# Side-chain swaps in a minibinder against a Bet v I/major latex protein domain

The target was a Bet v I/major latex protein domain-containing protein from the Pentapetalae, a large group of flowering plants.

Target sequence: MGASTFTHEFSSLVAPSRMFKALIIDSRTLLPKLLPQFVKEIILIQGDGEAGSIEQVNFNEASPFKYLKQKIEVLDKDNFVCKYTLIEGDPLGDKLESIAYDVKFEAASNGGCLCKMISNYNTIGDFDVKEEEVKEGKETTIGIYRVVESYLLENPQVYA

Starting design, a helical minibinder of 89 residues: MTLDEAINALRELFSRLKREGYMSDSLRRDFEEVKREIDELIKDDDSEEAKRFKRAFSAFLEDPKPENFVKLHFAAFLFFLAIMYERRR

In silico complex, binder last:
Amino acid sequence: MGASTFTHEFSSLVAPSRMFKALIIDSRTLLPKLLPQFVKEIILIQGDGEAGSIEQVNFNEASPFKYLKQKIEVLDKDNFVCKYTLIEGDPLGDKLESIAYDVKFEAASNGGCLCKMISNYNTIGDFDVKEEEVKEGKETTIGIYRVVESYLLENPQVYA
Amino acid sequence: MTLDEAINALRELFSRLKREGYMSDSLRRDFEEVKREIDELIKDDDSEEAKRFKRAFSAFLEDPKPENFVKLHFAAFLFFLAIMYERRR
Repeated sequence: MGASTFTHEFSSLVAPSRMFKALIIDSRTLLPKLLPQFVKEIILIQGDGEAGSIEQVNFNEASPFKYLKQKIEVLDKDNFVCKYTLIEGDPLGDKLESIAYDVKFEAASNGGCLCKMISNYNTIGDFDVKEEEVKEGKETTIGIYRVVESYLLENPQVYA
Repeated sequence: MTLDEAINALRELFSRLKREGYMSDSLRRDFEEVKREIDELIKDDDSEEAKRFKRAFSAFLEDPKPENFVKLHFAAFLFFLAIMYERRR
């Protein structure tokens, strides 16, 4: 069993509260709307959306993936922090037991946001996390964040 | 054919592959046709997303095992995200 920790940052001109609401609070509604080609739906299968809740992402029929489940570990609306864990599903494959994410949206000096993400890849047995897998996860997250950012820039009143 | 139409065609082929469960000669031919169209549409795109997508598609057609399907789908998804971001800037 192993654990590998990675960090990355994402800068935006969009305020942290708007990014947090879009990506964390309202993601179950927003992501299927903005990315229907990939995300069919995101549903609460346990809990009310607060810490302890489990969400299931059901992927579009064209995807080789059917679903994933993620558990909300911490949801701090005052400090724009979310910690959540990918606990089950096709993206884990046969080498990962879980991926834990720690995301914080901080105010930047320009009125925008600096998003800091820490990811912890927990492997099954002695498997090493490949750089390619980490890179793909990072690029996917950044890509989704950029699509949401573009939407918020084009619609300045949303989550204002 | 537009890039959006070509990507939608590719998504339909992914769905067919999942329903049929194997790469038939007919399905392979359709994948190859879509690849030719996409390659022409993105011939001047030197981005890492475009390069990765082209490589993954070639590898998938050469050996259409489950791992290569996942890699192609992922590369196509990342390329699509990059295009959506660029269009909205």

The site on the target had two parts. Loops contributed L35, Q37, F38 and the stretch from E61 to F65. Beside them lay a helical surface, where T140, G143, I144 and V147 were bordered by the charged residues E136, E139, R146 and E154. The starting binder laid helix 4 across both parts, with helix 1 against the loops.

All structures and binding outcomes described here were predicted computationally, and none was measured. Each trial made one swap in the baseline, meaning the best design up to that point.

## 1. L81Y

The predicted result of L81Y was a severe setback. On binder helix 4, L81 had rested against target L35 and G143, whereas the tyrosine variant could not be placed reliably on the target. A glycine lets a neighbouring helix approach closely, so the space probably suited leucine but not a longer, rigid ring.

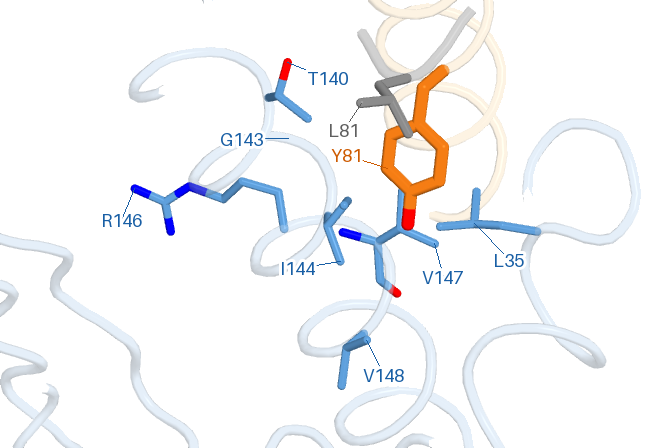
L81Y laid onto the earlier design's pose, with the old side chain in gray, the new one in orange and target residues, including L35, G143 and V147, in blue. Each close-up shows one of several predicted models, with close polar atoms joined by dashes; some don't hold up in repeat predictions, and the text doesn't count them.

## 2. R52Y

As a variant of the baseline, R52Y was predicted to bind far more weakly. R52 had reached from binder helix 3 to form a salt bridge with target E139. Tyrosine cannot supply that positive charge, which may explain the loss, although the variant gave no dependable pose in which to separate the effects of charge and shape.

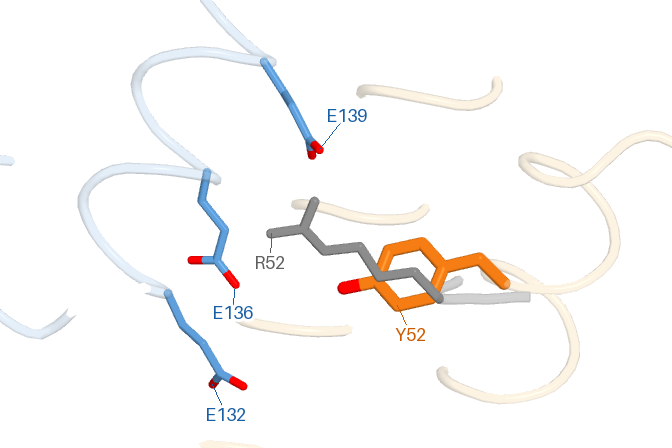
R52Y beside target E132, E136 and E139.

## 3. Y85R

Once Y85R was introduced, the modelled binding was neither tighter nor weaker. Both side chains lay against target R146 from helix 4, and binder F77 gained a contact with target L35. Arginine's long stem may have substituted for the ring while keeping the two positive charges apart. The swap was not retained.

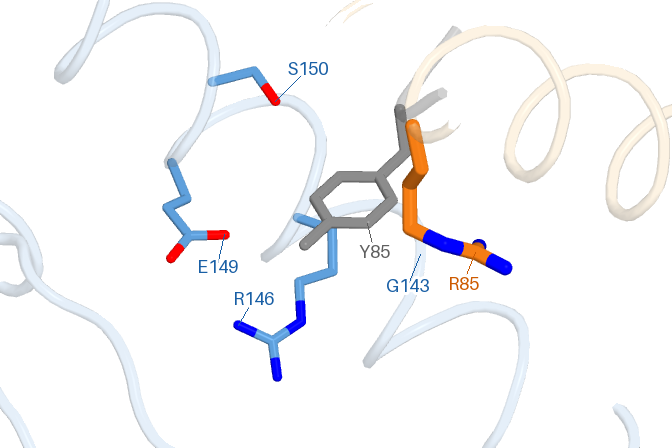
Y85R with target G143, R146, E149 and S150.

## 4. H73S

H73S amounted to a neutral change in the prediction. The histidine on helix 4 had touched target F38, S63 and P64, while serine reached only P64. The additional contacts seemed dispensable in this background, and the starting design remained the baseline.

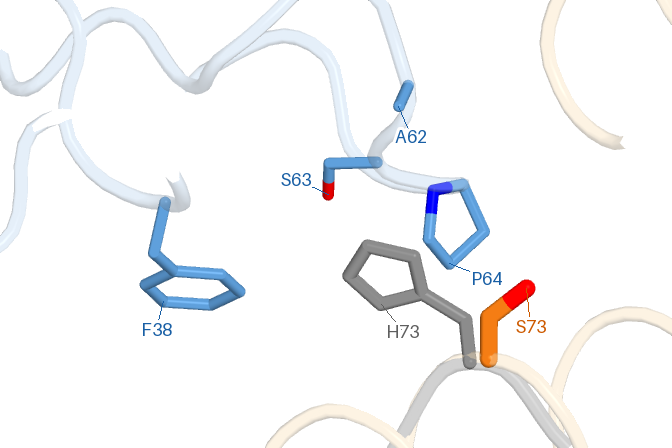
H73S near target F38, A62, S63 and P64.

## 5. F77R

Relative to the baseline, F77R was a much weaker binder in the model. F77, on helix 4, had sat against target F38 and T140, and with arginine no credible binding arrangement emerged. The likely cause was the exchange of aromatic packing for a charge that is costly to bury.

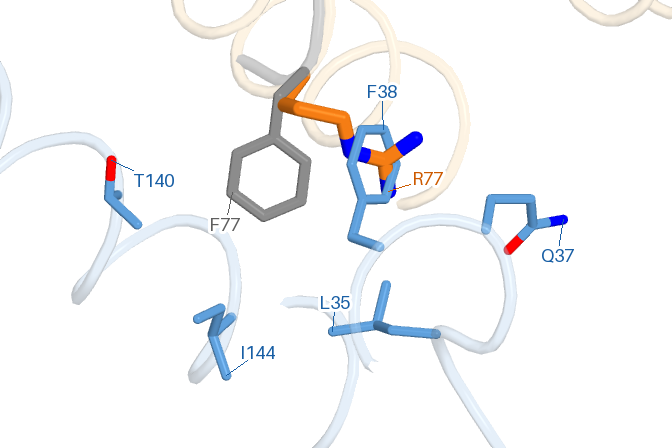
F77R laid onto the earlier design's pose, among target residues including F38, T140 and I144.

## 6. S15V

With S15V in place, the design became a far tighter predicted binder. Serine on helix 1 had only grazed target E61 and A62, whereas valine packed against both. Its added hydrocarbon surface plausibly complemented the alanine methyl group and the nonpolar stem of the glutamate. This variant became the baseline.

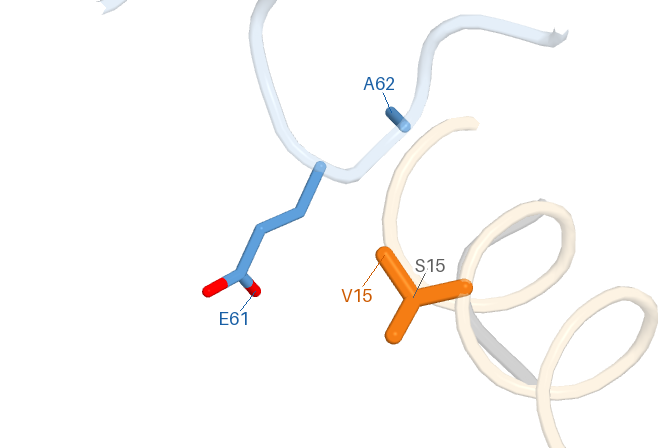
S15V beside target E61 and A62.

## 7. R11L

The computed outcome for R11L was an improvement. In the baseline, this helix 1 arginine had contacted target Q37 and A62. Leucine kept both and added F38, suggesting that a nonpolar side chain suited this patch better than a charged one.

Helix 4 also adjusted. Binder H73, F74 and F77 gained contacts with target F38, E136 and I144, respectively, while F74 left target F38 and F65, and binder L78 left target T140. The benefit may therefore have been spread across the interface. R11L was carried forward with S15V.

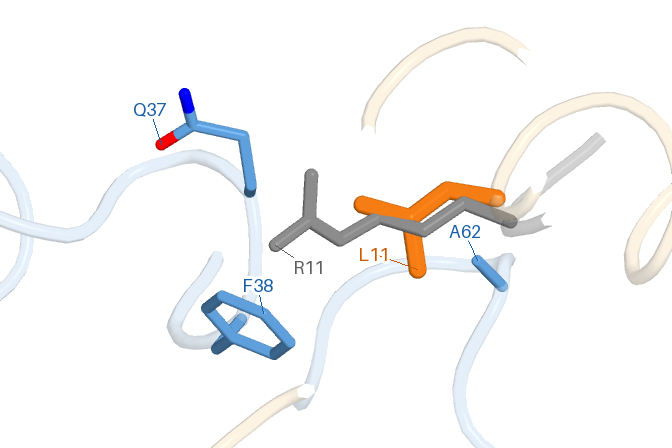
R11L with target Q37, F38 and A62.

## 8. V70K

V70K was predicted to bind about as well as the baseline. Valine on helix 4 had met target P64 and F65, and lysine retained only P64. Its methylene groups may have provided enough packing against the proline. The baseline kept V70.

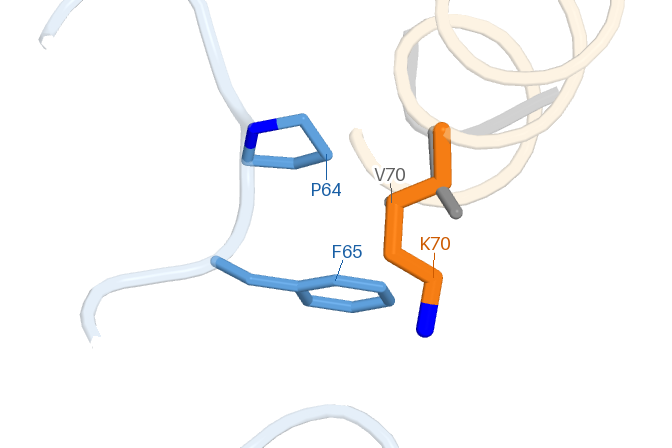
V70K next to target P64 and F65.

## 9. F80I

After F80I, the expected affinity was essentially unchanged. Phenylalanine on helix 4 had covered target Q37 and F38. Isoleucine touched only F38, which in turn lost its contact with binder L11. A smaller hydrophobic group appeared sufficient here, but the swap was not adopted.

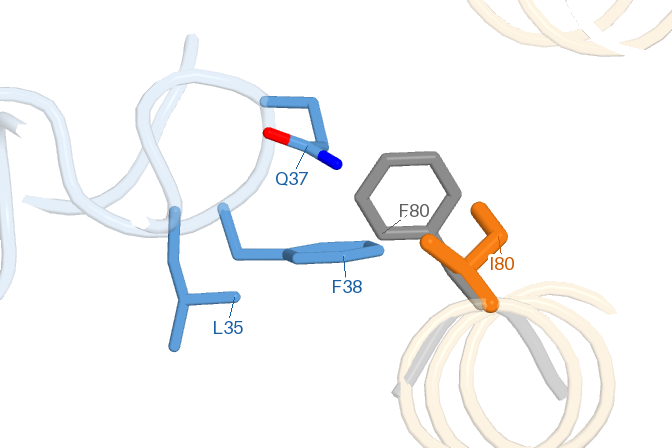
F80I among target L35, Q37 and F38.

## 10. L78E

L78E registered as a setback in the prediction. Both residues lay against target E139 from helix 4, and binder L81 gained a contact with target I144. The contact at position 78 thus survived but now paired two negative side chains, whose repulsion probably accounted for the decline. Leucine was retained.

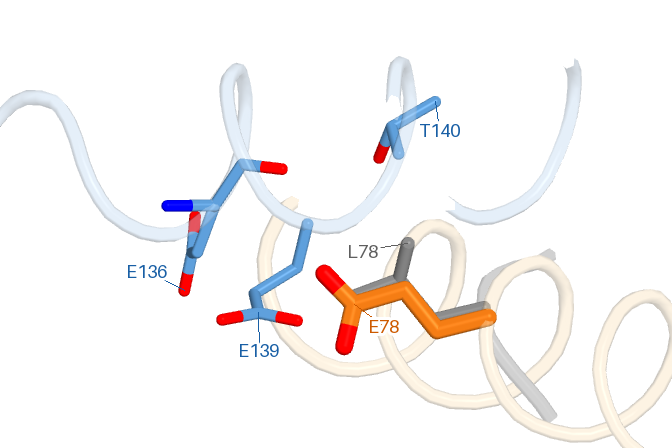
L78E beside target E136, E139 and T140.

## 11. H73N

Compared with the baseline, H73N was a weaker predicted binder and was set aside. Asparagine on helix 4 kept target P64 and formed a hydrogen bond to the backbone of A62, but gave up F38 and S63. Binder L11 and V70 lost target F38 and F65, respectively, and binder R52 no longer lay near the like charge of target K135.

Serine had shed the same direct contacts without penalty in trial 4, so their loss alone was an insufficient explanation. The reduced packing elsewhere, or the different baseline, may have mattered.

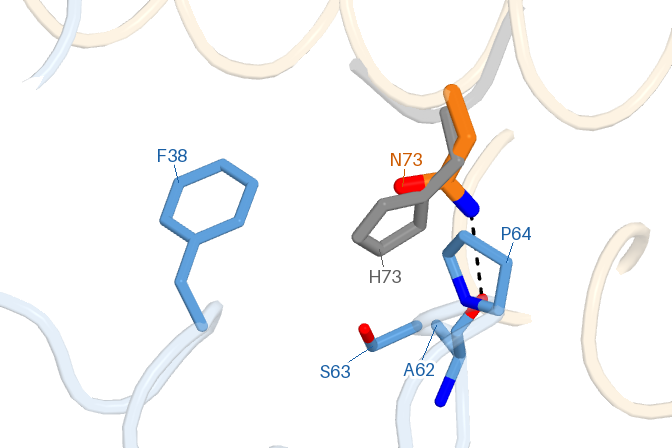
H73N with target F38, A62, S63 and P64.

## 12. A76L

Once A76L was made, the modelled binding became tighter. On helix 4, leucine only brushed target F38, as alanine had. Elsewhere, binder K18 gained packing against target S63, while binder L11 lost target F38. These contacts did not clearly explain the gain, though the larger side chain may have subtly altered how the binder's helices sat together. A76L joined S15V and R11L in the baseline.

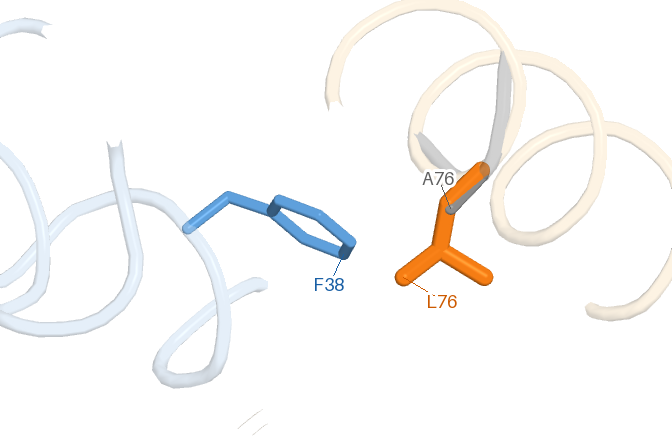
A76L near target F38.

## 13. F74L

The predicted effect of F74L was neutral. Leucine preserved the contact from helix 4 to target E136. Binder L78 and L81 picked up target T140 and I144, respectively, while binder F77 lost T140. The aromatic ring seemed unnecessary at position 74, but with no gain from replacing it, F74 stayed.

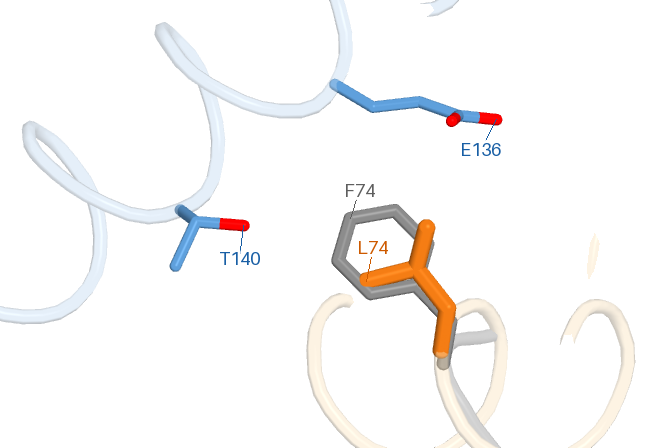
F74L beside target E136 and T140.

## 14. L11H

As a variant of the baseline, L11H was expected to bind more weakly. Histidine on helix 1 kept target Q37 and A62 and added F38. Farther away, binder R88 lost its salt bridge to target E154, and binder R52 was no longer close to target K135. The broken bridge may have contributed, but since leucine had also outperformed arginine, a preference for a nonpolar residue fitted both results. L11 was kept.

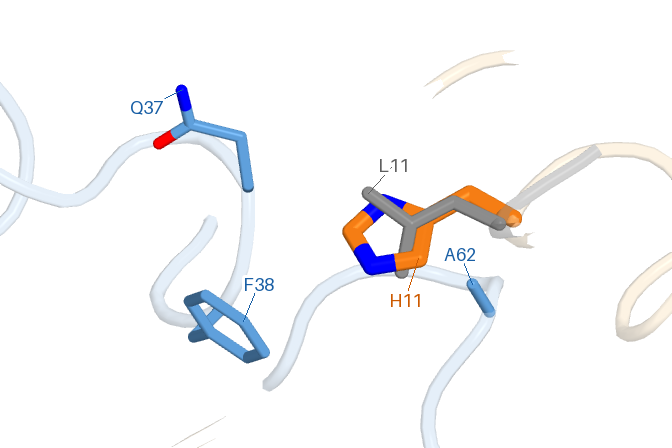
L11H with target Q37, F38 and A62.

## 15. V15K

With V15K introduced, predicted binding grew neither stronger nor weaker. Lysine on helix 1 lay against target E61 and A62, just as valine had. The advantage over serine therefore probably came from having enough hydrocarbon to reach the loop, rather than from valine's particular shape. The baseline was unchanged.

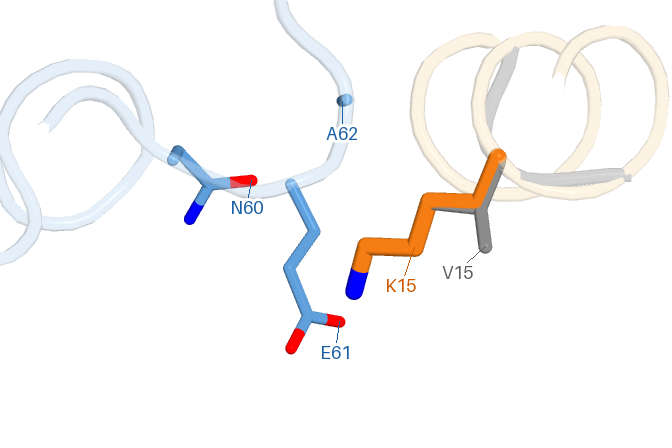
V15K beside target N60, E61 and A62.

## The best design

The best design of the series carried R11L, S15V and A76L. It ranked far above the starting design in predicted binding, and its interface was modelled with confidence.

Final sequence: MTLDEAINALLELFVRLKREGYMSDSLRRDFEEVKREIDELIKDDDSEEAKRFKRAFSAFLEDPKPENFVKLHFALFLFFLAIMYERRR

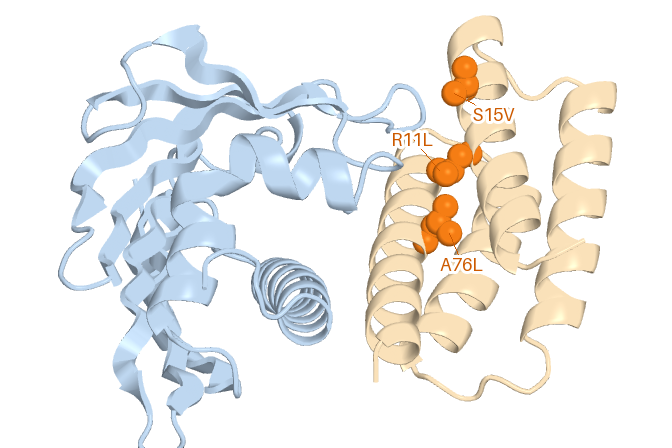
The whole final complex, with the target in pale blue, the binder in pale orange and the side chains changed by R11L, S15V and A76L as orange spheres.

## What the predictions favored against this target

The predictions favored a hydrophobic centre on binder helix 4, with F77 against target F38, T140 and I144, and L81 against target L35, G143 and V147. On helix 3, they favored a positive R52 opposite target E139. Arginine at 77 and tyrosine at 81 or 52 were the swaps most clearly to be avoided. Leucine was preferred to an acidic residue at binder position 78, beside target E139, and to alanine at 76, although the reason for the latter remained uncertain.

Along the target's loops, the preferred helix 1 had nonpolar leucine at position 11, rather than arginine or histidine. Position 15 benefited from a side chain able to pack against target E61 and A62, with valine and lysine serving about equally.

Binder positions 70, 74, 80 and 85 each tolerated the one alternative tried, while position 73 tolerated serine but, in a later baseline, not asparagine. Overall, the predictions favored well-fitted nonpolar packing and charges complementary to the target's acidic residues, and an extra contact or hydrogen bond did not by itself signal a better design.